The target is a putative zinc ribbon domain-containing protein.

Target sequence: MEICSACSMPLDNEGFVSLRKDGYVFCIYCVNENKEIKSCEDIFEGGIQYFINEEHFTRDYAEKVVRKNMYILPYWQNNPAACLEGDMLTDEEFQNLFKTS

Starting minibinder: NEEDEEIEKILEELLKEVNEAMKEYEELVKEVKESGLSENTKDKILRKIMGPWYKLRRKRMIIEALLEEIRERMQ

A model of the two together, with the target as the first chain:
Amino acid sequence: MEICSACSMPLDNEGFVSLRKDGYVFCIYCVNENKEIKSCEDIFEGGIQYFINEEHFTRDYAEKVVRKNMYILPYWQNNPAACLEGDMLTDEEFQNLFKTS
Amino acid sequence: NEEDEEIEKILEELLKEVNEAMKEYEELVKEVKESGLSENTKDKILRKIMGPWYKLRRKRMIIEALLEEIRERMQ
Repeated sequence: MEICSACSMPLDNEGFVSLRKDGYVFCIYCVNENKEIKSCEDIFEGGIQYFINEEHFTRDYAEKVVRKNMYILPYWQNNPAACLEGDMLTDEEFQNLFKTS
Repeated sequence: NEEDEEIEKILEELLKEVNEAMKEYEELVKEVKESGLSENTKDKILRKIMGPWYKLRRKRMIIEALLEEIRERMQ
């Protein structure tokens, strides 16, 4: 199952793919109206809001989750960004959080 | 036990309803993508469909996990 290269959104519905470029795939949330990838800060904040609203995480915990989640994705591995410099979950904590999803 | 079997049946009915609702949204996505609307208009509509679809997708995942757990318990 394909996931967004910048935010990991599941893309099992092709209709929610916004851009395929340079071997990456990006969902509609990660691309602006000019078909450009959003900033790291914008995608990071969007992910934080998702976990706060849908998983009821504290903001502090959501930041650690989202930072780890984005940090390991291929787009950010190849395009390092300052917004991902900070506290994040360990590999073990992250694996345990997403083990069943 | 008898309670577990009834819970399993309820979860299977809910899963069927969620799957049907998701398919209706997927058909709408296809209609929007195949329309003659501008790309910006299509994107606006798809963003409005995306939220409900992913909420249903999350519910499906939860129901499937609960079914797996109860079926293991019934073994």

All structures and outcomes described here come from a structure prediction model, and nothing was measured in a binding experiment.

The first variant makes two changes to the binder, W53Q and R58E, and predicted binding is much weaker. In the starting design, W53 lies against the target's N13 and F16, while R58 forms a salt bridge with the target's E55. Glutamine gives up the broad aromatic face, and glutamate brings a negative charge toward an acidic residue. Either could explain why the model no longer places the binder reliably.

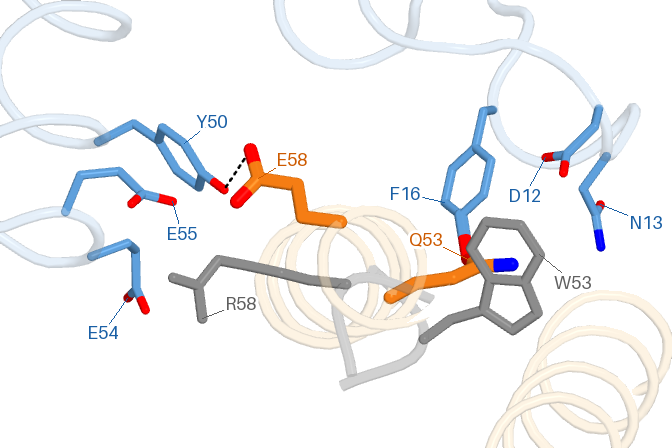
W53Q and R58E near the target's N13, F16 and E55, with old side chains in gray, new ones in orange and target residues in blue. Only one of the repeated predictions is pictured each time, with dashes for its possible hydrogen bonds; the discussion ignores those that don't recur across predictions.

With E26D and K33M, both on the binder's first helix, the modelled interaction gets stronger. E26 only grazed the target's N13, whereas the shorter aspartate hydrogen-bonds to it. Methionine keeps the lysine's contact with target G15 and also reaches E14. Both are plausible gains, and the pair becomes part of the baseline.

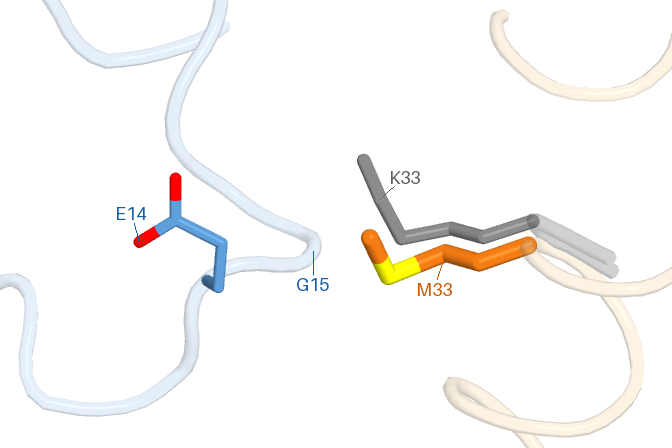
K33M beside the target's E14 and G15.

Y54F, on the second helix, weakens predicted binding. The tyrosine rests against the target's M9, P10 and F16 and hydrogen-bonds to the backbone of P10. Phenylalanine still meets M9 and P10, but trades F16 for the target's Y50 and has no hydroxyl to make the bond. That hydroxyl probably helps hold the ring in place.

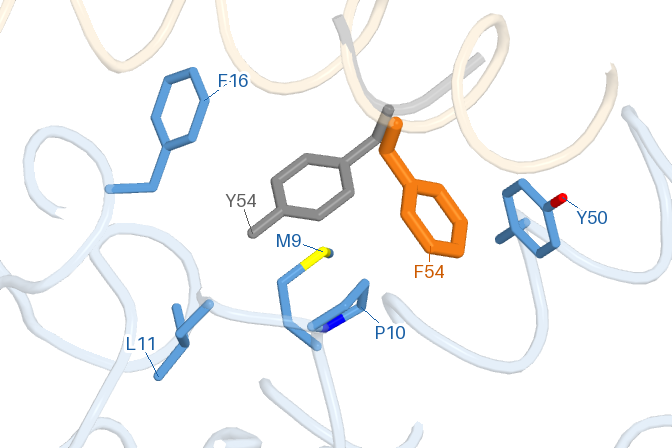
Y54F among the target's M9, P10, F16 and Y50.

Combining L46W with M50V makes the modelled interaction much weaker. In the baseline, L46 just brushes the target's G15, F16 and I28, and M50 sits against F16, I28 and Y29. The variant has no dependable binding arrangement. Tryptophan may be too bulky, or valine too short to cover this hydrophobic patch.

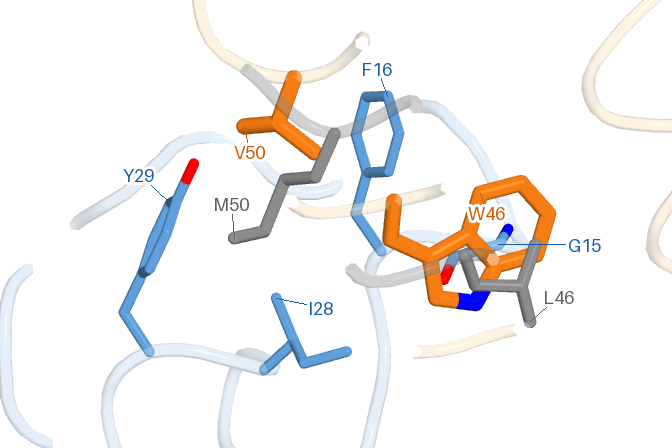
L46W and M50V facing the target's G15, F16, I28 and Y29.

Next comes Y54N, and predicted binding is far weaker. Asparagine can form hydrogen bonds, but it lacks the reach and ring surface that tyrosine offers the target's M9, P10 and F16, and the model cannot settle on a complex. Since phenylalanine costs less, the ring seems to matter as well as the hydroxyl.

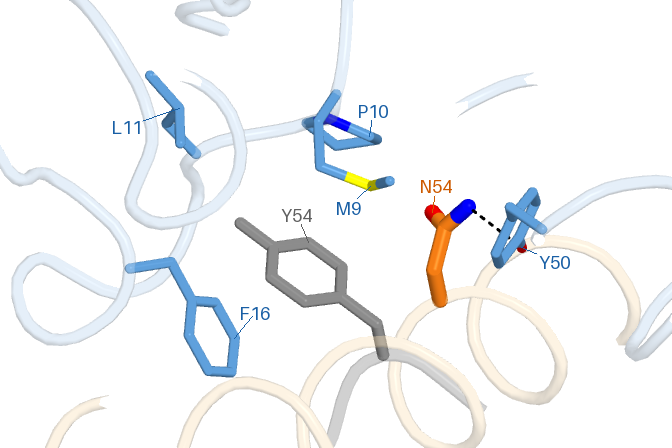
Y54N near the target's M9, P10 and F16.

The modelled interaction strengthens with L46I and R47H. Isoleucine, which branches closer to the backbone, packs against the target's G15, F16 and I28 where leucine hardly reached them. R47 hydrogen-bonded to the backbone of target I28 and V31, but also held its positive charge near target K38. Histidine gives up those bonds, avoids the repulsion and lies against I28 and Y29. Elsewhere, the binder's D43 gains a salt bridge to target K35 and its Y54 reaches Y29. Both changes join the baseline.

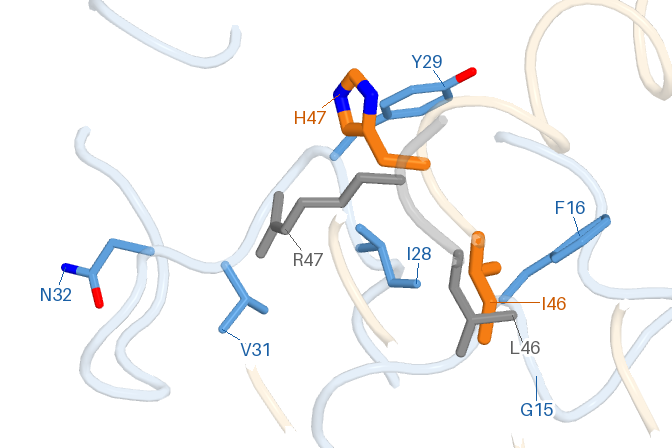
L46I and R47H near the target's G15, F16, I28, Y29 and V31.

I46L restores the leucine, this time alongside H47I, and predicted binding becomes much weaker. Leucine again makes only glancing contact. Isoleucine at 47 keeps the target's I28 but not Y29, which the binder's Y54 also loses. Close packing over this patch appears to need the right shapes, and being hydrophobic is not enough.

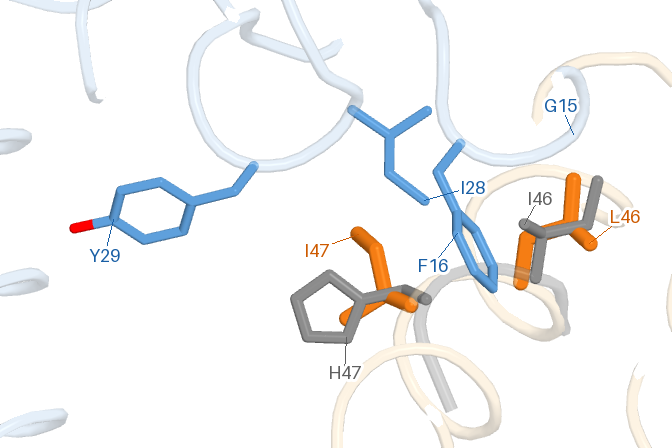
I46L and H47I opposite the target's G15, F16, I28 and Y29.

Back on the first helix, D26E and V29Q leave the modelled interaction much weaker. Glutamate loses the aspartate's hydrogen bond to target N13, while glutamine makes one where valine simply packed. Further along, the binder's M33 loses target G15, and I46 loses F16 and I28. The new bond may come at the price of a poorer fit nearby.

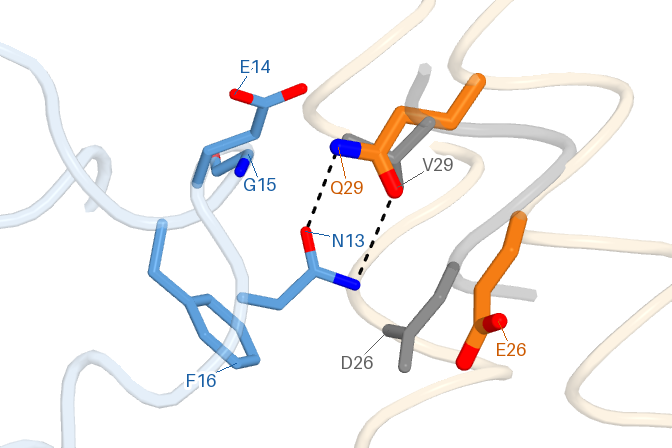
D26E and V29Q next to the target's N13, E14, G15 and F16.

Predicted binding is much weaker with M50F and R58E, and no reliable complex emerges. A rigid ring may not fit where flexible methionine lies across the target's F16, I28 and Y29. Meanwhile, R58 pairs with the target's E54 and E55 in this baseline, so glutamate would turn attraction into repulsion.

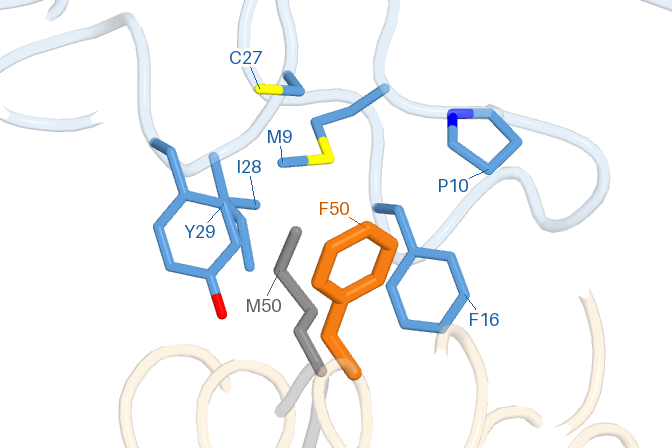
M50F at the target's F16, I28 and Y29.

The variant carrying M50R and K55L also has a far weaker modelled interaction. Arginine brings a charge to the methionine's largely nonpolar site, and leucine removes the lysine's salt bridge with target E54. The binder's position becomes uncertain, and the effects of the two changes cannot be separated.

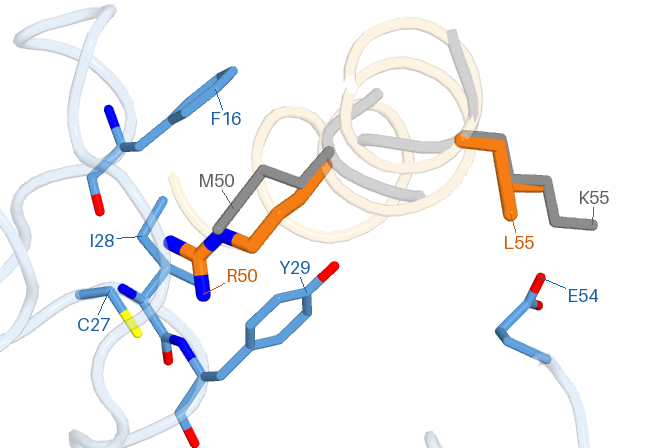
M50R and K55L laid onto the baseline's pose, near the target's F16, I28, Y29 and E54.

W53F together with R57Y weakens predicted binding. Both original residues engage the target's D12, the tryptophan by packing and the arginine through a salt bridge. Afterward neither position does: F53 keeps only target F16, and Y57 touches M1 and P10. The binder shifts, and its Y54 loses the bond to the P10 backbone along with its hold on F16 and Y29. This suggests that D12 helps anchor the helix.

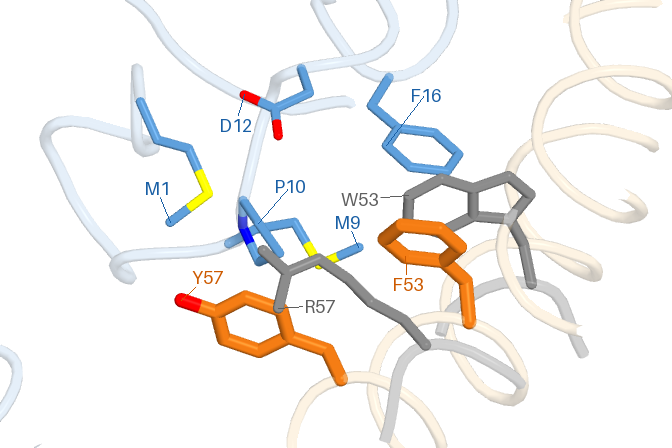
W53F and R57Y around the target's M1, P10, D12 and F16.

When D43H is paired with R58Q, the modelled interaction gets weaker. Histidine rests on the target's I28 in place of the aspartate's salt bridge to K35. Glutamine hydrogen-bonds to target E55, where arginine had salt bridges to E54 and E55. The neutral contacts apparently do not make up for the lost charge pairing.

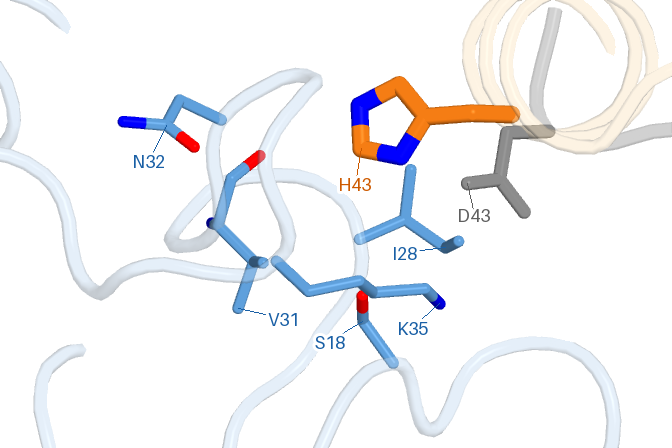
D43H near the target's I28, N32 and K35.

N40V leaves predicted binding about the same. Asparagine and valine both only skim the target's E33, so there seems little to gain or lose at this edge of the interface. The baseline keeps N40.

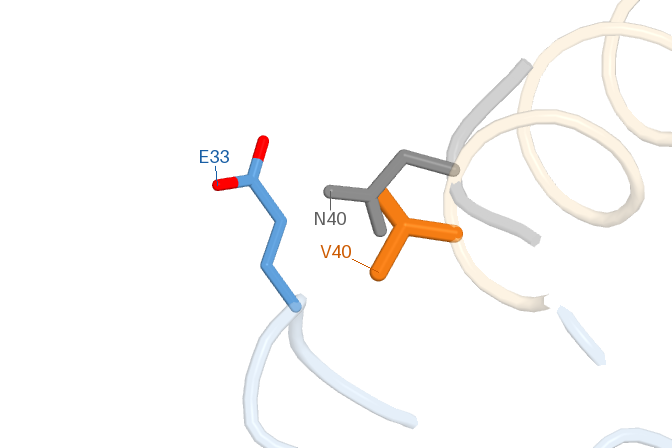
N40V near the target's E33.

With W53Y, the modelled interaction gets stronger. Tyrosine preserves the tryptophan's packing against the target's D12 and F16 and adds a hydrogen bond to D12. The likely advantage is that it can serve an aromatic neighbor and an acidic one at once. Y53 is carried into the baseline.

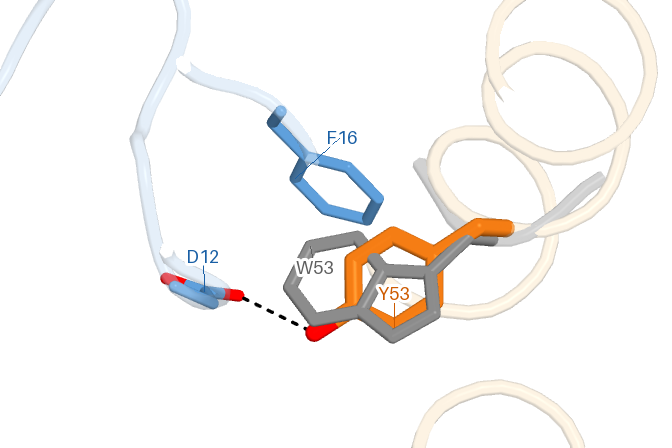
W53Y beside the target's D12 and F16.

Changing both M50 and Y54 to alanine, M50A and Y54A, makes predicted binding far weaker. A50 still touches the target's F16 and Y29 but falls short of I28, and A54 keeps none of the tyrosine's steady contacts. The binder's D43 salt bridge and Y53 hydrogen bond also disappear, so these large side chains may support the contacts around them.

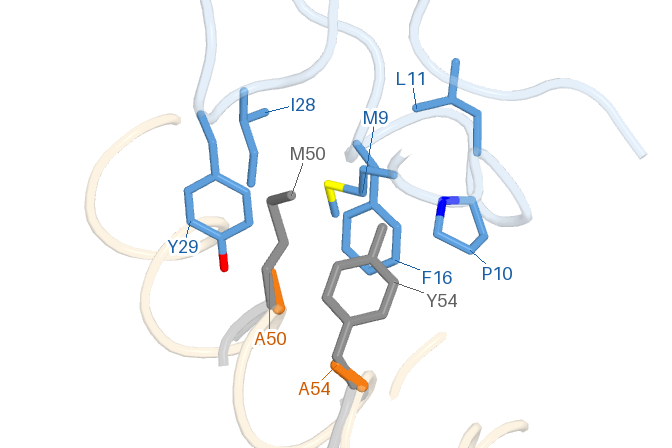
M50A and Y54A facing the target's M9, P10, F16, I28 and Y29.

Y54M with R57N gives a much weaker modelled interaction and no trustworthy placement of the binder. Methionine is hydrophobic but has neither the ring nor the hydroxyl that tyrosine uses around target P10. Asparagine, short and neutral, cannot reproduce the arginine's salt bridge to target D12.

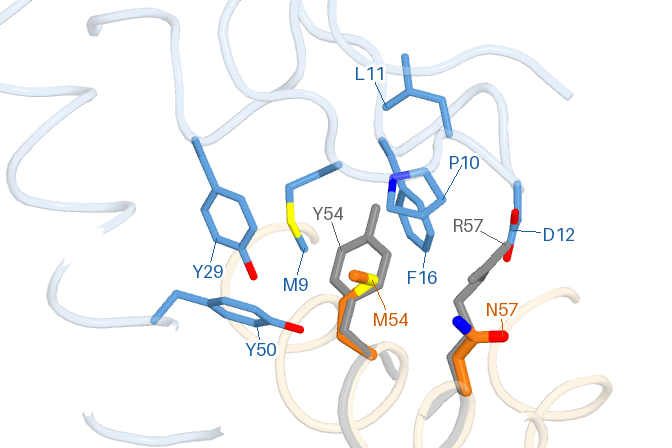
Y54M and R57N laid onto the baseline's pose, near the target's M9, P10, D12 and F16.

Y54F returns in the company of L66M, and predicted binding is weaker. Phenylalanine holds on to the target's M9, P10 and F16 but loses Y29 and the backbone hydrogen bond. Position 66 has no lasting contact with the target either way. Given the earlier result for Y54F alone, the missing hydroxyl is the likelier cause.

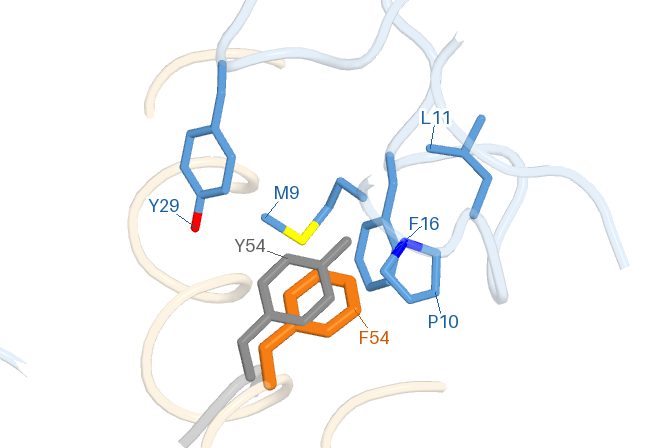
Y54F against the target's M9, P10, F16 and Y29.

Under M50S and Y54R, the modelled interaction becomes much weaker. Both new side chains hydrogen-bond to the target's Y29, but serine loses the methionine's packing on I28 and Y29, and arginine leaves P10 and F16. The binder's I46 also comes off I28, and Y53 loses its bond to D12. Even with a new salt bridge from binder R60 to D12, polar contacts seem a poor substitute for the lost packing.

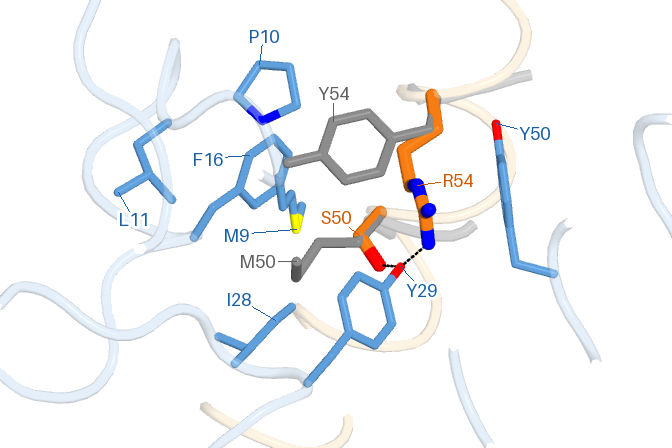
M50S and Y54R among the target's M9, P10, F16, I28, Y29 and Y50.

The best design is the baseline carrying E26D, K33M, L46I, R47H and W53Y. Its predicted binding is much stronger than that of the starting design, and the model is confident in its interface.

Final sequence: NEEDEEIEKILEELLKEVNEAMKEYDELVKEVMESGLSENTKDKIIHKIMGPYYKLRRKRMIIEALLEEIRERMQ

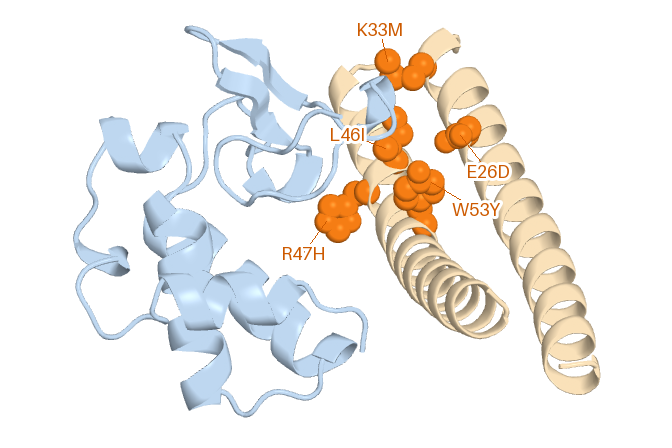
The final complex, with the target in pale blue, the binder in pale orange and side chains that differ from the start as orange spheres.

For this target, the predictions favor a helix that closely covers the hydrophobic surface formed by M9, P10, F16, I28 and Y29. The clearest preferences are for tyrosine at binder positions 54 and 53, each combining ring packing with a hydrogen bond, to the target's P10 backbone and D12 respectively. Isoleucine at 46, histidine at 47 and methionine at 50 complete the cover, although the evidence for each comes from paired changes.

Around that core, the predictions favor complementary charges, again judging from paired changes: binder R57 for target D12, K55 and R58 for the target's E54 and E55, and D43 for target K35. On the first helix, they favor D26 and V29 next to target N13, with M33 over G15. They argue against replacing either tyrosine, putting small, charged or aromatic residues at 50, reversing or neutralizing the charge pairs, and giving up hydrophobic packing to gain a hydrogen bond.